Engineer: The target is the ribosomal silencing factor RsfS, from the PVC group of bacteria: MDVMMTAEEQARRIAQALEDCKGTDVKVYDVRGKSALADFYVVATGAAAPHLKALIAASQRAMKEAGVASYRTSGDPESGWIVVDYIDVIVHVFSPEARAYYALEKLWV

The starting binder is this nanobody: QVQLQESGGGLVQAGGSLRLSCAASGSSFSSLPIGWYRQAPGKQREFVAISLGGFILLAGSVKGRFTISRDNAKNTVYLQMNSLEPEDTAVYYCNVPQYGTNYWGQGTQVTVSA

Co-folded model of the target and the binder:
Amino acid sequence: MDVMMTAEEQARRIAQALEDCKGTDVKVYDVRGKSALADFYVVATGAAAPHLKALIAASQRAMKEAGVASYRTSGDPESGWIVVDYIDVIVHVFSPEARAYYALEKLWV
Amino acid sequence: QVQLQESGGGLVQAGGSLRLSCAASGSSFSSLPIGWYRQAPGKQREFVAISLGGFILLAGSVKGRFTISRDNAKNTVYLQMNSLEPEDTAVYYCNVPQYGTNYWGQGTQVTVSA
Repeated sequence: MDVMMTAEEQARRIAQALEDCKGTDVKVYDVRGKSALADFYVVATGAAAPHLKALIAASQRAMKEAGVASYRTSGDPESGWIVVDYIDVIVHVFSPEARAYYALEKLWV
Repeated sequence: QVQLQESGGGLVQAGGSLRLSCAASGSSFSSLPIGWYRQAPGKQREFVAISLGGFILLAGSVKGRFTISRDNAKNTVYLQMNSLEPEDTAVYYCNVPQYGTNYWGQGTQVTVSA
């Protein structure tokens, strides 16, 4: 895998890994010009805390294989929201309740 | 179980600053997502800012003017509001979701005069 993957290629790779790990409602948002934090956000829903952990691990394995290490992980599976920062791409996994409650995706359209 | 108490609201002139505090009681504060929402009369409650550990999101309407921070030693989240505008007038609520139940404070009124 070429170490020069674009941010969009990284986001699509993560989205696929989340779908393969049975994440639901997987969305990719282009936030260039809308966010100073990253170029893309990838969002998915997991059914419960163990599933959120599995989704994050799946994204980490996919990005490690691509030569991209996670920079920072924040949040807690029991809280229903975990964030992994891959610098150019930020991954958000939510429980269904947290995703509906925070409704943060409205900020990125 | 978490209990939340907002403070720091008040009346301020446009262009001024206020710092809101959300004191949380209960366990596991440092790993909780804690956010600020606001509701103006006749409008829906809207997202302002959220802190998830070191990760921070701000609504576009407050980006560059508001910041959110945590003091884990005091179990407190702060919303620093600068360059306030009359349209920032609202009741500000802090919030922590928990599985099956969301926790809200009672709100603190912020009024920005022209």

Where does it sit?

Analyst: Its CDR2 covers the target's strand residues around Trp81, while CDR3 meets the helical Tyr101 and Tyr102. Numbering is sequential along each chain, not an antibody scheme. All structures and outcomes here are computed, not measured.

Engineer: The binder's Pro97, in CDR3, rests against target Tyr102. Should I prioritize p.Pro97Tyr?

Analyst: Yes, predicted binding rises sharply, making this the current lead. Tyrosine spans target Ala98, Tyr101 and Tyr102, probably covering helix surface that proline cannot reach. Binder Asn102 also gains a hydrogen bond to Tyr101.

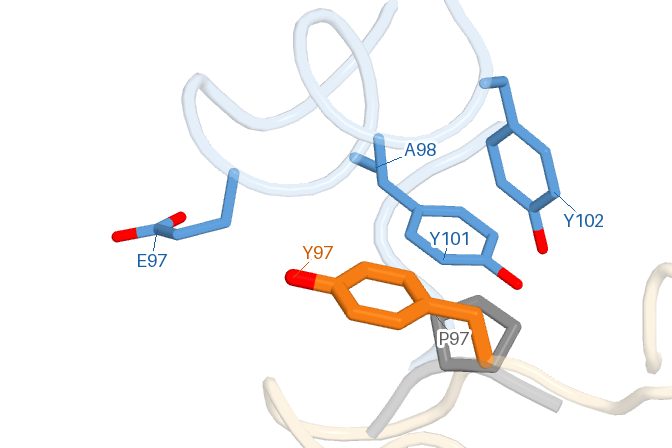
The p.Pro97Tyr site beside target Ala98, Tyr101 and Tyr102, with the old side chain gray, the new one orange and target residues blue. In every panel, a dashed line is a polar contact in that particular model; the text follows the consensus of the predictions, so the two can differ.

Engineer: Asn102 both touches and hydrogen-bonds to target Tyr101. Does p.Asn102His cost us anything?

Analyst: Yes, predicted binding falls. Histidine keeps the contact but loses the bond, perhaps because its ring holds the polar atoms at an unsuitable angle.

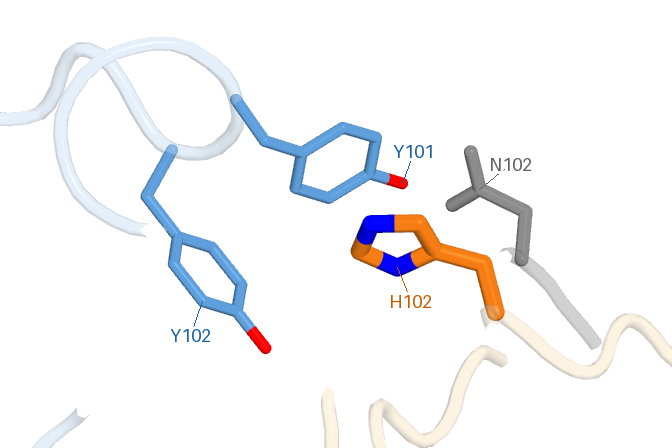
The p.Asn102His site with target Tyr101 and Tyr102.

Engineer: Binder Ser28 in CDR1 and Gly100 in CDR3 have no lasting target contacts. Would p.Ser28Asn + p.Gly100Asn disrupt binding?

Analyst: No, it enhances predicted binding, and we keep both. Asn28 grazes target Asp76, Asn100 meets target Glu97, and binder Ser31 reaches Gly75. A wider polar rim may help, but neither substitution can be credited alone.

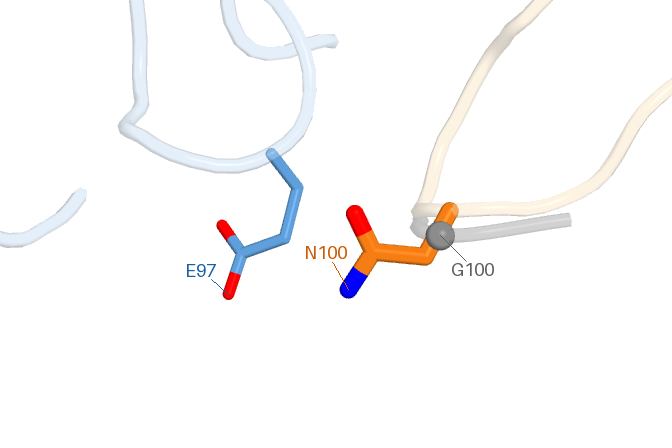
The p.Gly100Asn site with target Glu97.

Engineer: Back to Asn102 and its bond to target Tyr101. If built, would p.Asn102Glu beat the current lead?

Analyst: Most likely, yes; it is predicted to bind better and takes over. Glutamate keeps the same contacts, so they don't explain the gain, though a carboxylate may accept the tyrosine's hydrogen bond more strongly.

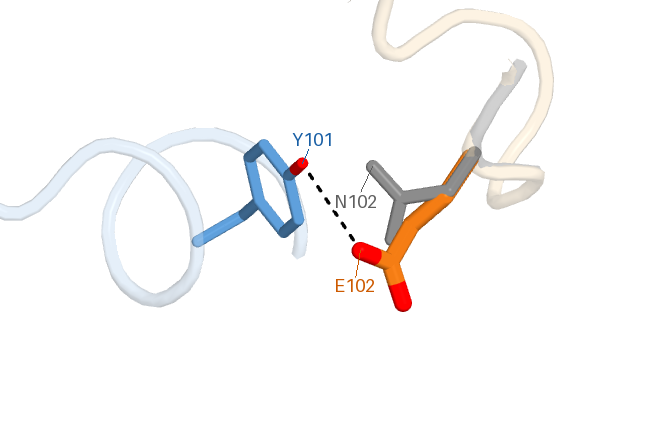
The p.Asn102Glu site with target Tyr101.

Engineer: In CDR2, Ile50 touches target Trp81, Tyr102 and Leu104, and Phe55 touches Leu37, Tyr41, Trp81 and His92. Is p.Ile50Phe + p.Phe55Arg a gain, a loss or neutral?

Analyst: A large predicted loss, with no reliable placement of the binder. Crowding at 50 or a charge in the largely nonpolar patch at 55 could be responsible.

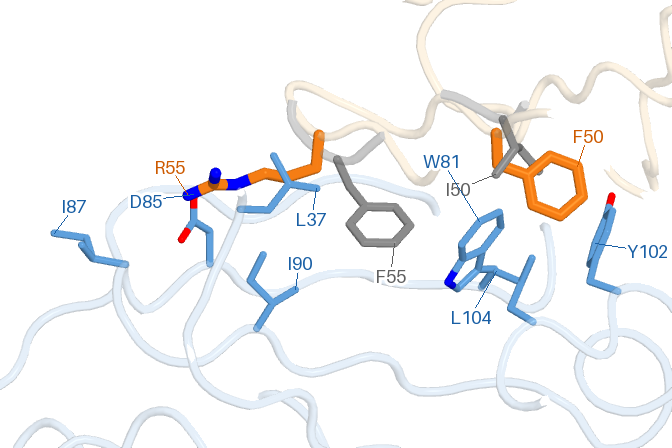
The p.Ile50Phe + p.Phe55Arg sites with target Leu37, Trp81, Ile90, Tyr102 and Leu104.

Engineer: Leu52, also in CDR2, lies against target Ser74, Gly75, Trp81 and Val83. After p.Leu52Phe, how well does the nanobody bind?

Analyst: Far less well, the prediction says. Phenylalanine meets the same residues, while binder Glu102 loses its bond to Tyr101. The contacts explain little; the rigid ring may be too bulky here.

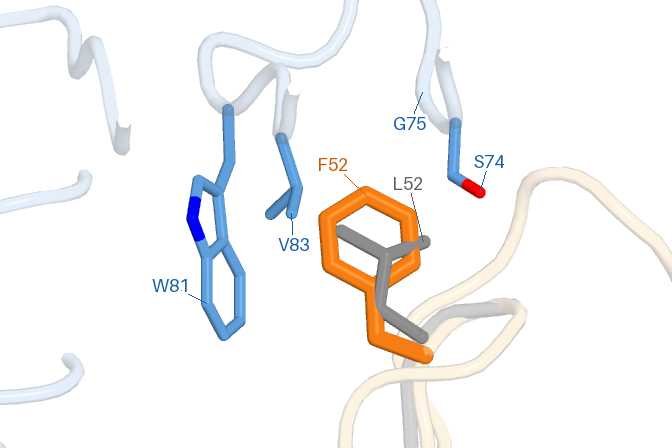
The p.Leu52Phe site with target Ser74, Gly75, Trp81 and Val83.

Engineer: Leu57 of CDR2 touches target Leu104, Leu107 and Trp108. Should I prioritize p.Leu57Trp?

Analyst: No particular reason; predicted binding is about unchanged, so we leave it out. Tryptophan bonds to target Tyr41 and touches Leu37, Trp81, His92 and Trp108, but binder Phe55 shifts off Tyr41, Trp81 and His92. The rings seem merely to trade territory.

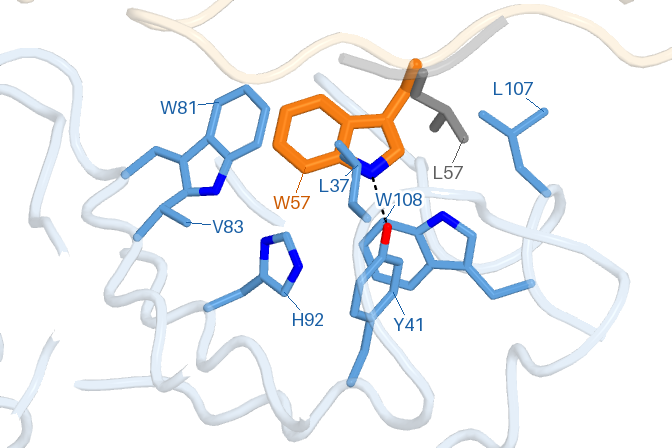
The p.Leu57Trp site with target Leu37, Tyr41, Trp81, His92 and Trp108.

Engineer: Leu52 sits by target Trp81, and binder Tyr97 covers Ala98, Tyr101 and Tyr102, its backbone bonding to the last. Does p.Leu52Tyr + p.Tyr97Gln cost us anything?

Analyst: Yes, a great deal of predicted binding. Tyr52 bonds to target Ser79 and the Trp81 backbone, but Gln97 reaches only Tyr101. Bulk at 52 and lost helix coverage are both plausible causes.

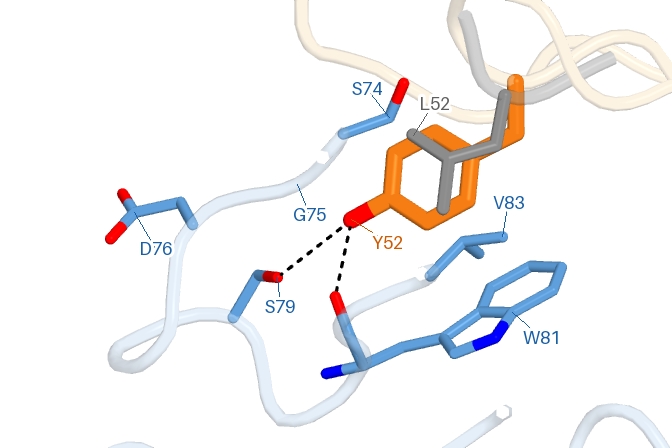
The p.Leu52Tyr site with target Gly75, Ser79, Trp81 and Val83.

Engineer: Asn95 in CDR3 hydrogen-bonds to target Tyr101. Would p.Asn95Phe disrupt binding?

Analyst: Yes, predicted binding weakens. Phenylalanine cannot make that bond and only brushes Tyr101, suggesting a compact polar group fits better.

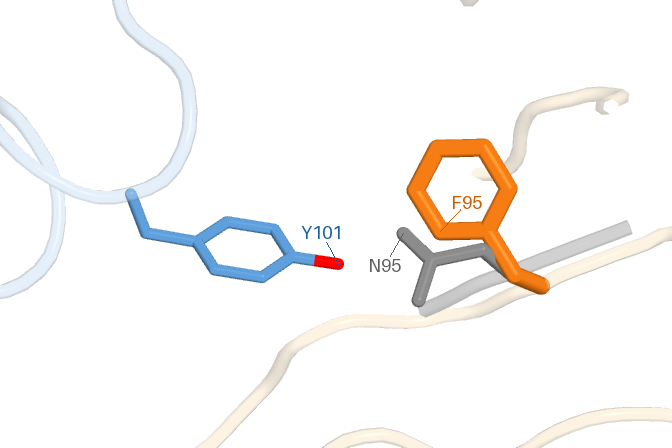
The p.Asn95Phe site with target Tyr101.

Engineer: Phe55 nestles among target Leu37, Tyr41, Trp81 and His92. Would a p.Phe55Trp mutant beat the current lead?

Analyst: Probably not; it is predicted to fall short. Tryptophan adds target Val83, Ile90, Leu104, Trp108 and a bond to Tyr41, yet binder Leu57 loses Trp108. Touching more need not mean fitting better.

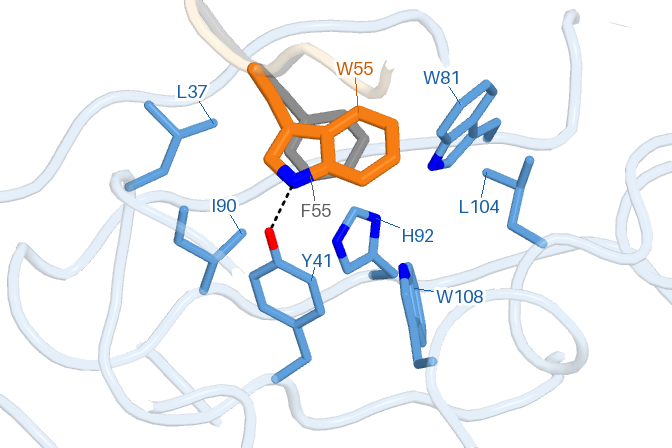
The p.Phe55Trp site with target Leu37, Tyr41, Trp81, His92 and Trp108.

Engineer: Gly53 in CDR2 skims target Ser74, and Tyr97 lies along the Tyr101 helix. How would you label p.Gly53Ser + p.Tyr97Phe?

Analyst: A predicted loss. Ser53 still only skims Ser74, although neighboring binder backbone now bonds to it. Phe97 keeps the helix contacts but loses the backbone bond to target Tyr102. Either a reshaped CDR2 or the missing hydroxyl might matter.

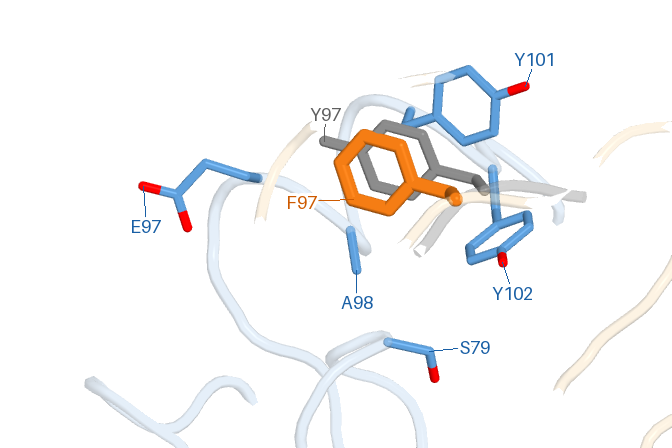
The p.Tyr97Phe site with target Glu97, Ala98, Tyr101 and Tyr102.

Engineer: Leu57 still meets target Leu104, Leu107 and Trp108. How well does the nanobody bind after p.Leu57Gln?

Analyst: Better, by the prediction, so this becomes the current lead. Glutamine gives up Leu104, keeps Leu107 and hydrogen-bonds to Trp108. Its amide probably suits the indole NH, which leucine cannot satisfy.

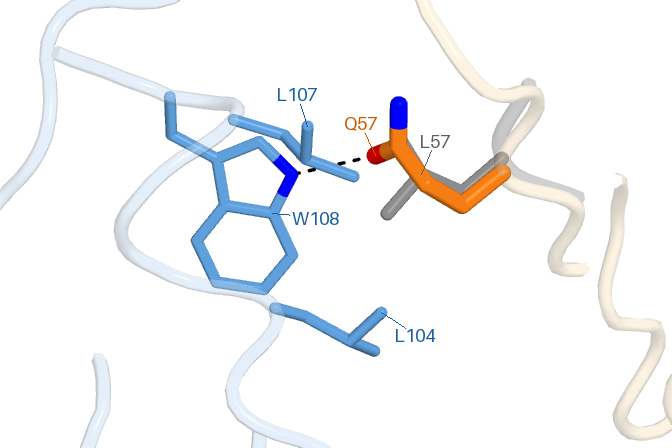
The p.Leu57Gln site with target Leu104, Leu107 and Trp108.

Engineer: Leu52 contacts target Ser74, Gly75, Trp81 and Val83. Should I prioritize p.Leu52Asp?

Analyst: No particular reason; predicted binding holds level, and leucine stays. Aspartate exchanges Trp81 and Val83 for bonds to Ser74 and the Gly75 backbone. Size seems to matter more than polarity here. Binder Glu102 loses its bond here too, so that alone cannot explain the phenylalanine result.

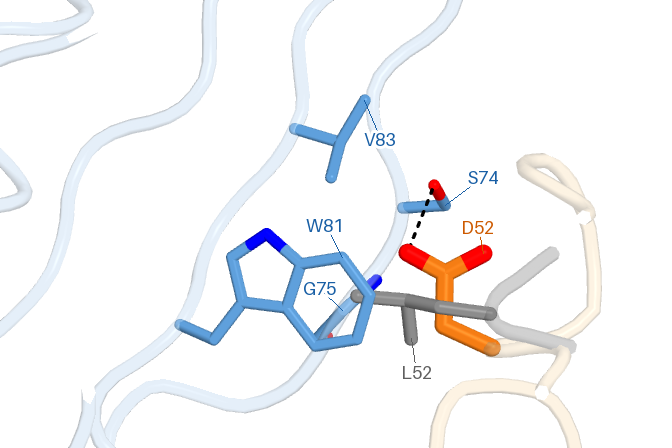
The p.Leu52Asp site with target Ser74, Gly75, Trp81 and Val83.

Engineer: Pro33 in CDR1 touches target Trp81 and Tyr102. Does p.Pro33Asn cost us anything?

Analyst: Yes, some predicted binding is lost. Asparagine keeps both contacts and bonds to Tyr102, while binder Glu102 loses its bond to Tyr101. Burying an amide between aromatics may cost more than it returns.

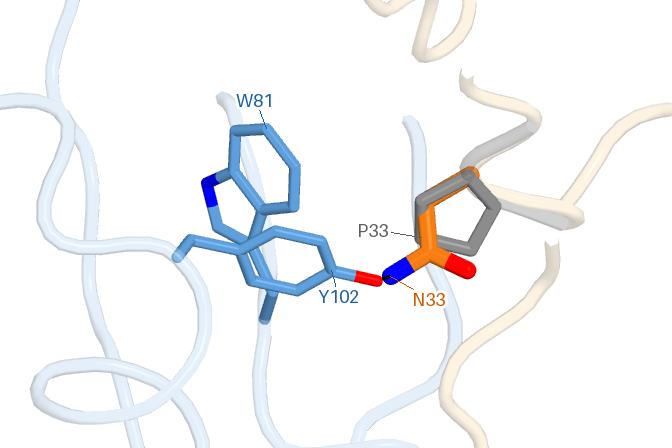
The p.Pro33Asn site with target Trp81 and Tyr102.

Engineer: Would p.Pro33Ala, beside those same aromatics, disrupt binding?

Analyst: No, predicted binding looks undisturbed, though we keep proline. Alanine retains only Trp81, so a small nonpolar side chain apparently suffices.

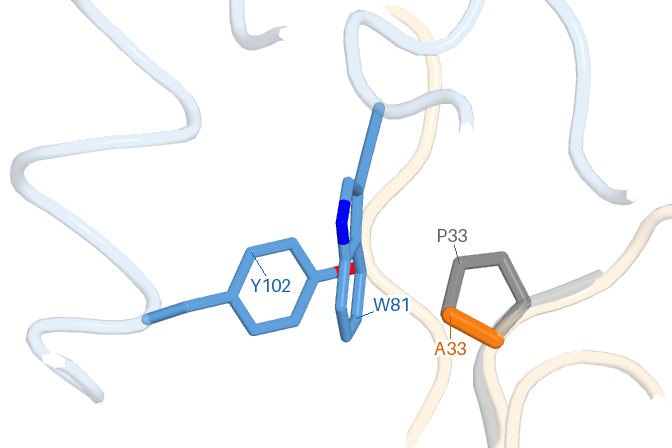
The p.Pro33Ala site with target Trp81 and Tyr102.

Engineer: Ile50 and Phe55 both lean on target Trp81, with Leu104 and Tyr41 among their respective neighbors. Would p.Ile50Glu + p.Phe55Leu beat the current lead?

Analyst: Probably not; it falls far short in the prediction. Glu50 loses Leu104, and Leu55 loses Leu37 and Tyr41. A buried charge, an underfilled pocket or both could be responsible.

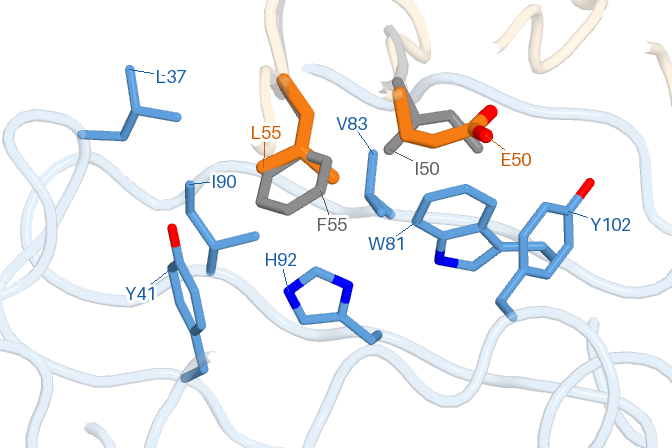
The p.Ile50Glu + p.Phe55Leu sites with target Leu37, Tyr41, Trp81, His92 and Tyr102.

Engineer: Gln98 in CDR3 touches target Ser79. Is p.Gln98Arg a gain, a loss or neutral?

Analyst: Neutral in the prediction, so glutamine stays. Arginine adds a salt bridge to target Asp76, but binder Tyr97 loses its backbone bond to Tyr102. The two may cancel.

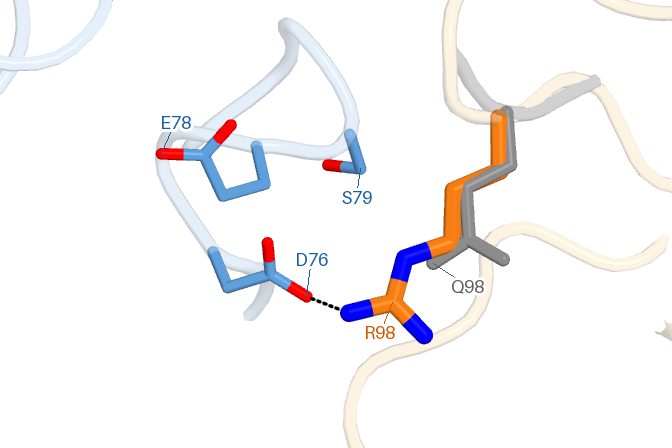
The p.Gln98Arg site with target Asp76, Glu78 and Ser79.

Engineer: Asn95 still bonds to target Tyr101. After p.Asn95Arg, how good is binding?

Analyst: Predicted to be worse. Arginine bonds to and lies against Tyr101, but binder Ile50, Tyr97 and Asn100 lose target Leu104, Ala98 and Glu97, respectively. Like phenylalanine, it may be too large.

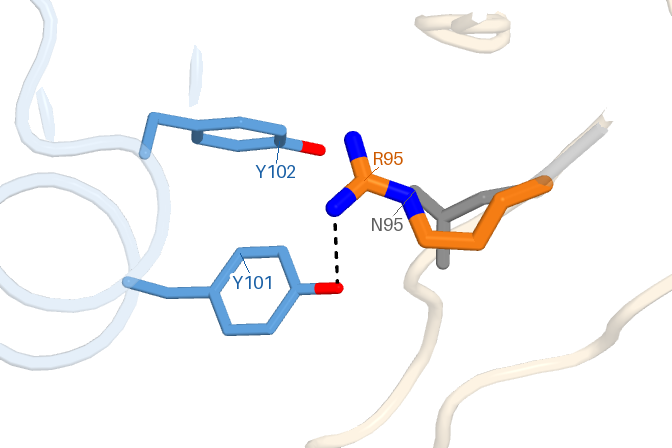
The p.Asn95Arg site with target Tyr101 and Tyr102.

Engineer: Phe55 remains against target Leu37, Tyr41, Trp81 and His92. Should I prioritize p.Phe55His?

Analyst: No, deprioritize it; predicted binding falls. Histidine trades Leu37 for Val83 and Ile90, and binder Gln57 shifts off Leu107. With tryptophan also worse, the pocket seems to prefer phenylalanine's size and nonpolar face.

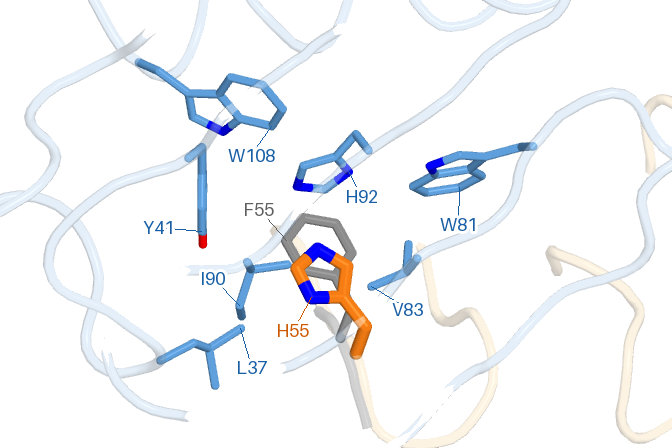
The p.Phe55His site with target Leu37, Tyr41, Trp81, Ile90 and His92.

Engineer: Which design is best overall?

Analyst: The one carrying p.Ser28Asn + p.Leu57Gln + p.Pro97Tyr + p.Gly100Asn + p.Asn102Glu. It is predicted to bind far better than the start, with a confidently modelled interface: QVQLQESGGGLVQAGGSLRLSCAASGSNFSSLPIGWYRQAPGKQREFVAISLGGFIQLAGSVKGRFTISRDNAKNTVYLQMNSLEPEDTAVYYCNVYQYNTEYWGQGTQVTVSA

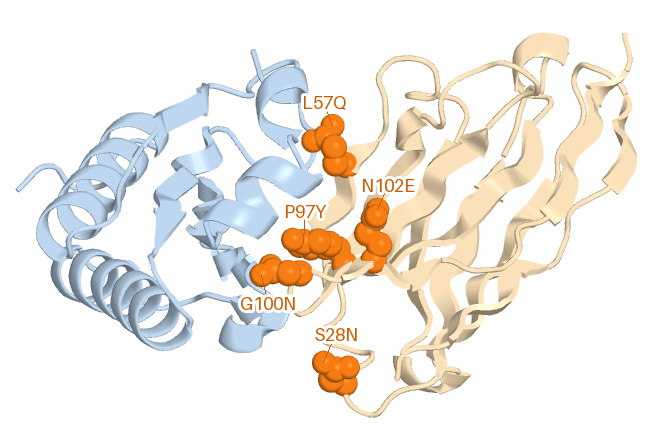
The final complex, with the target pale blue, the binder pale orange and side chains that differ from the start as orange spheres.

Engineer: So what does this target want from a binder?

Analyst: The predictions favor a snug nonpolar cluster around target Trp81: phenylalanine at binder position 55, a small nonpolar residue at 33, nothing bulkier than leucine at 52, and isoleucine at 50, though that position changes only in paired substitutions. Along the target's Tyr101 helix, they favor tyrosine at 97, with asparagine at 95 and glutamate at 102 bonding to Tyr101. Glutamine at 57 suits target Trp108, and asparagines at 28 and 100 help as a pair.

Avoid aromatic rings at 52, large side chains at 95, asparagine at 33, histidine at 102 and replacing Phe55. Extra contacts that displace neighboring ones bring no predicted gain here.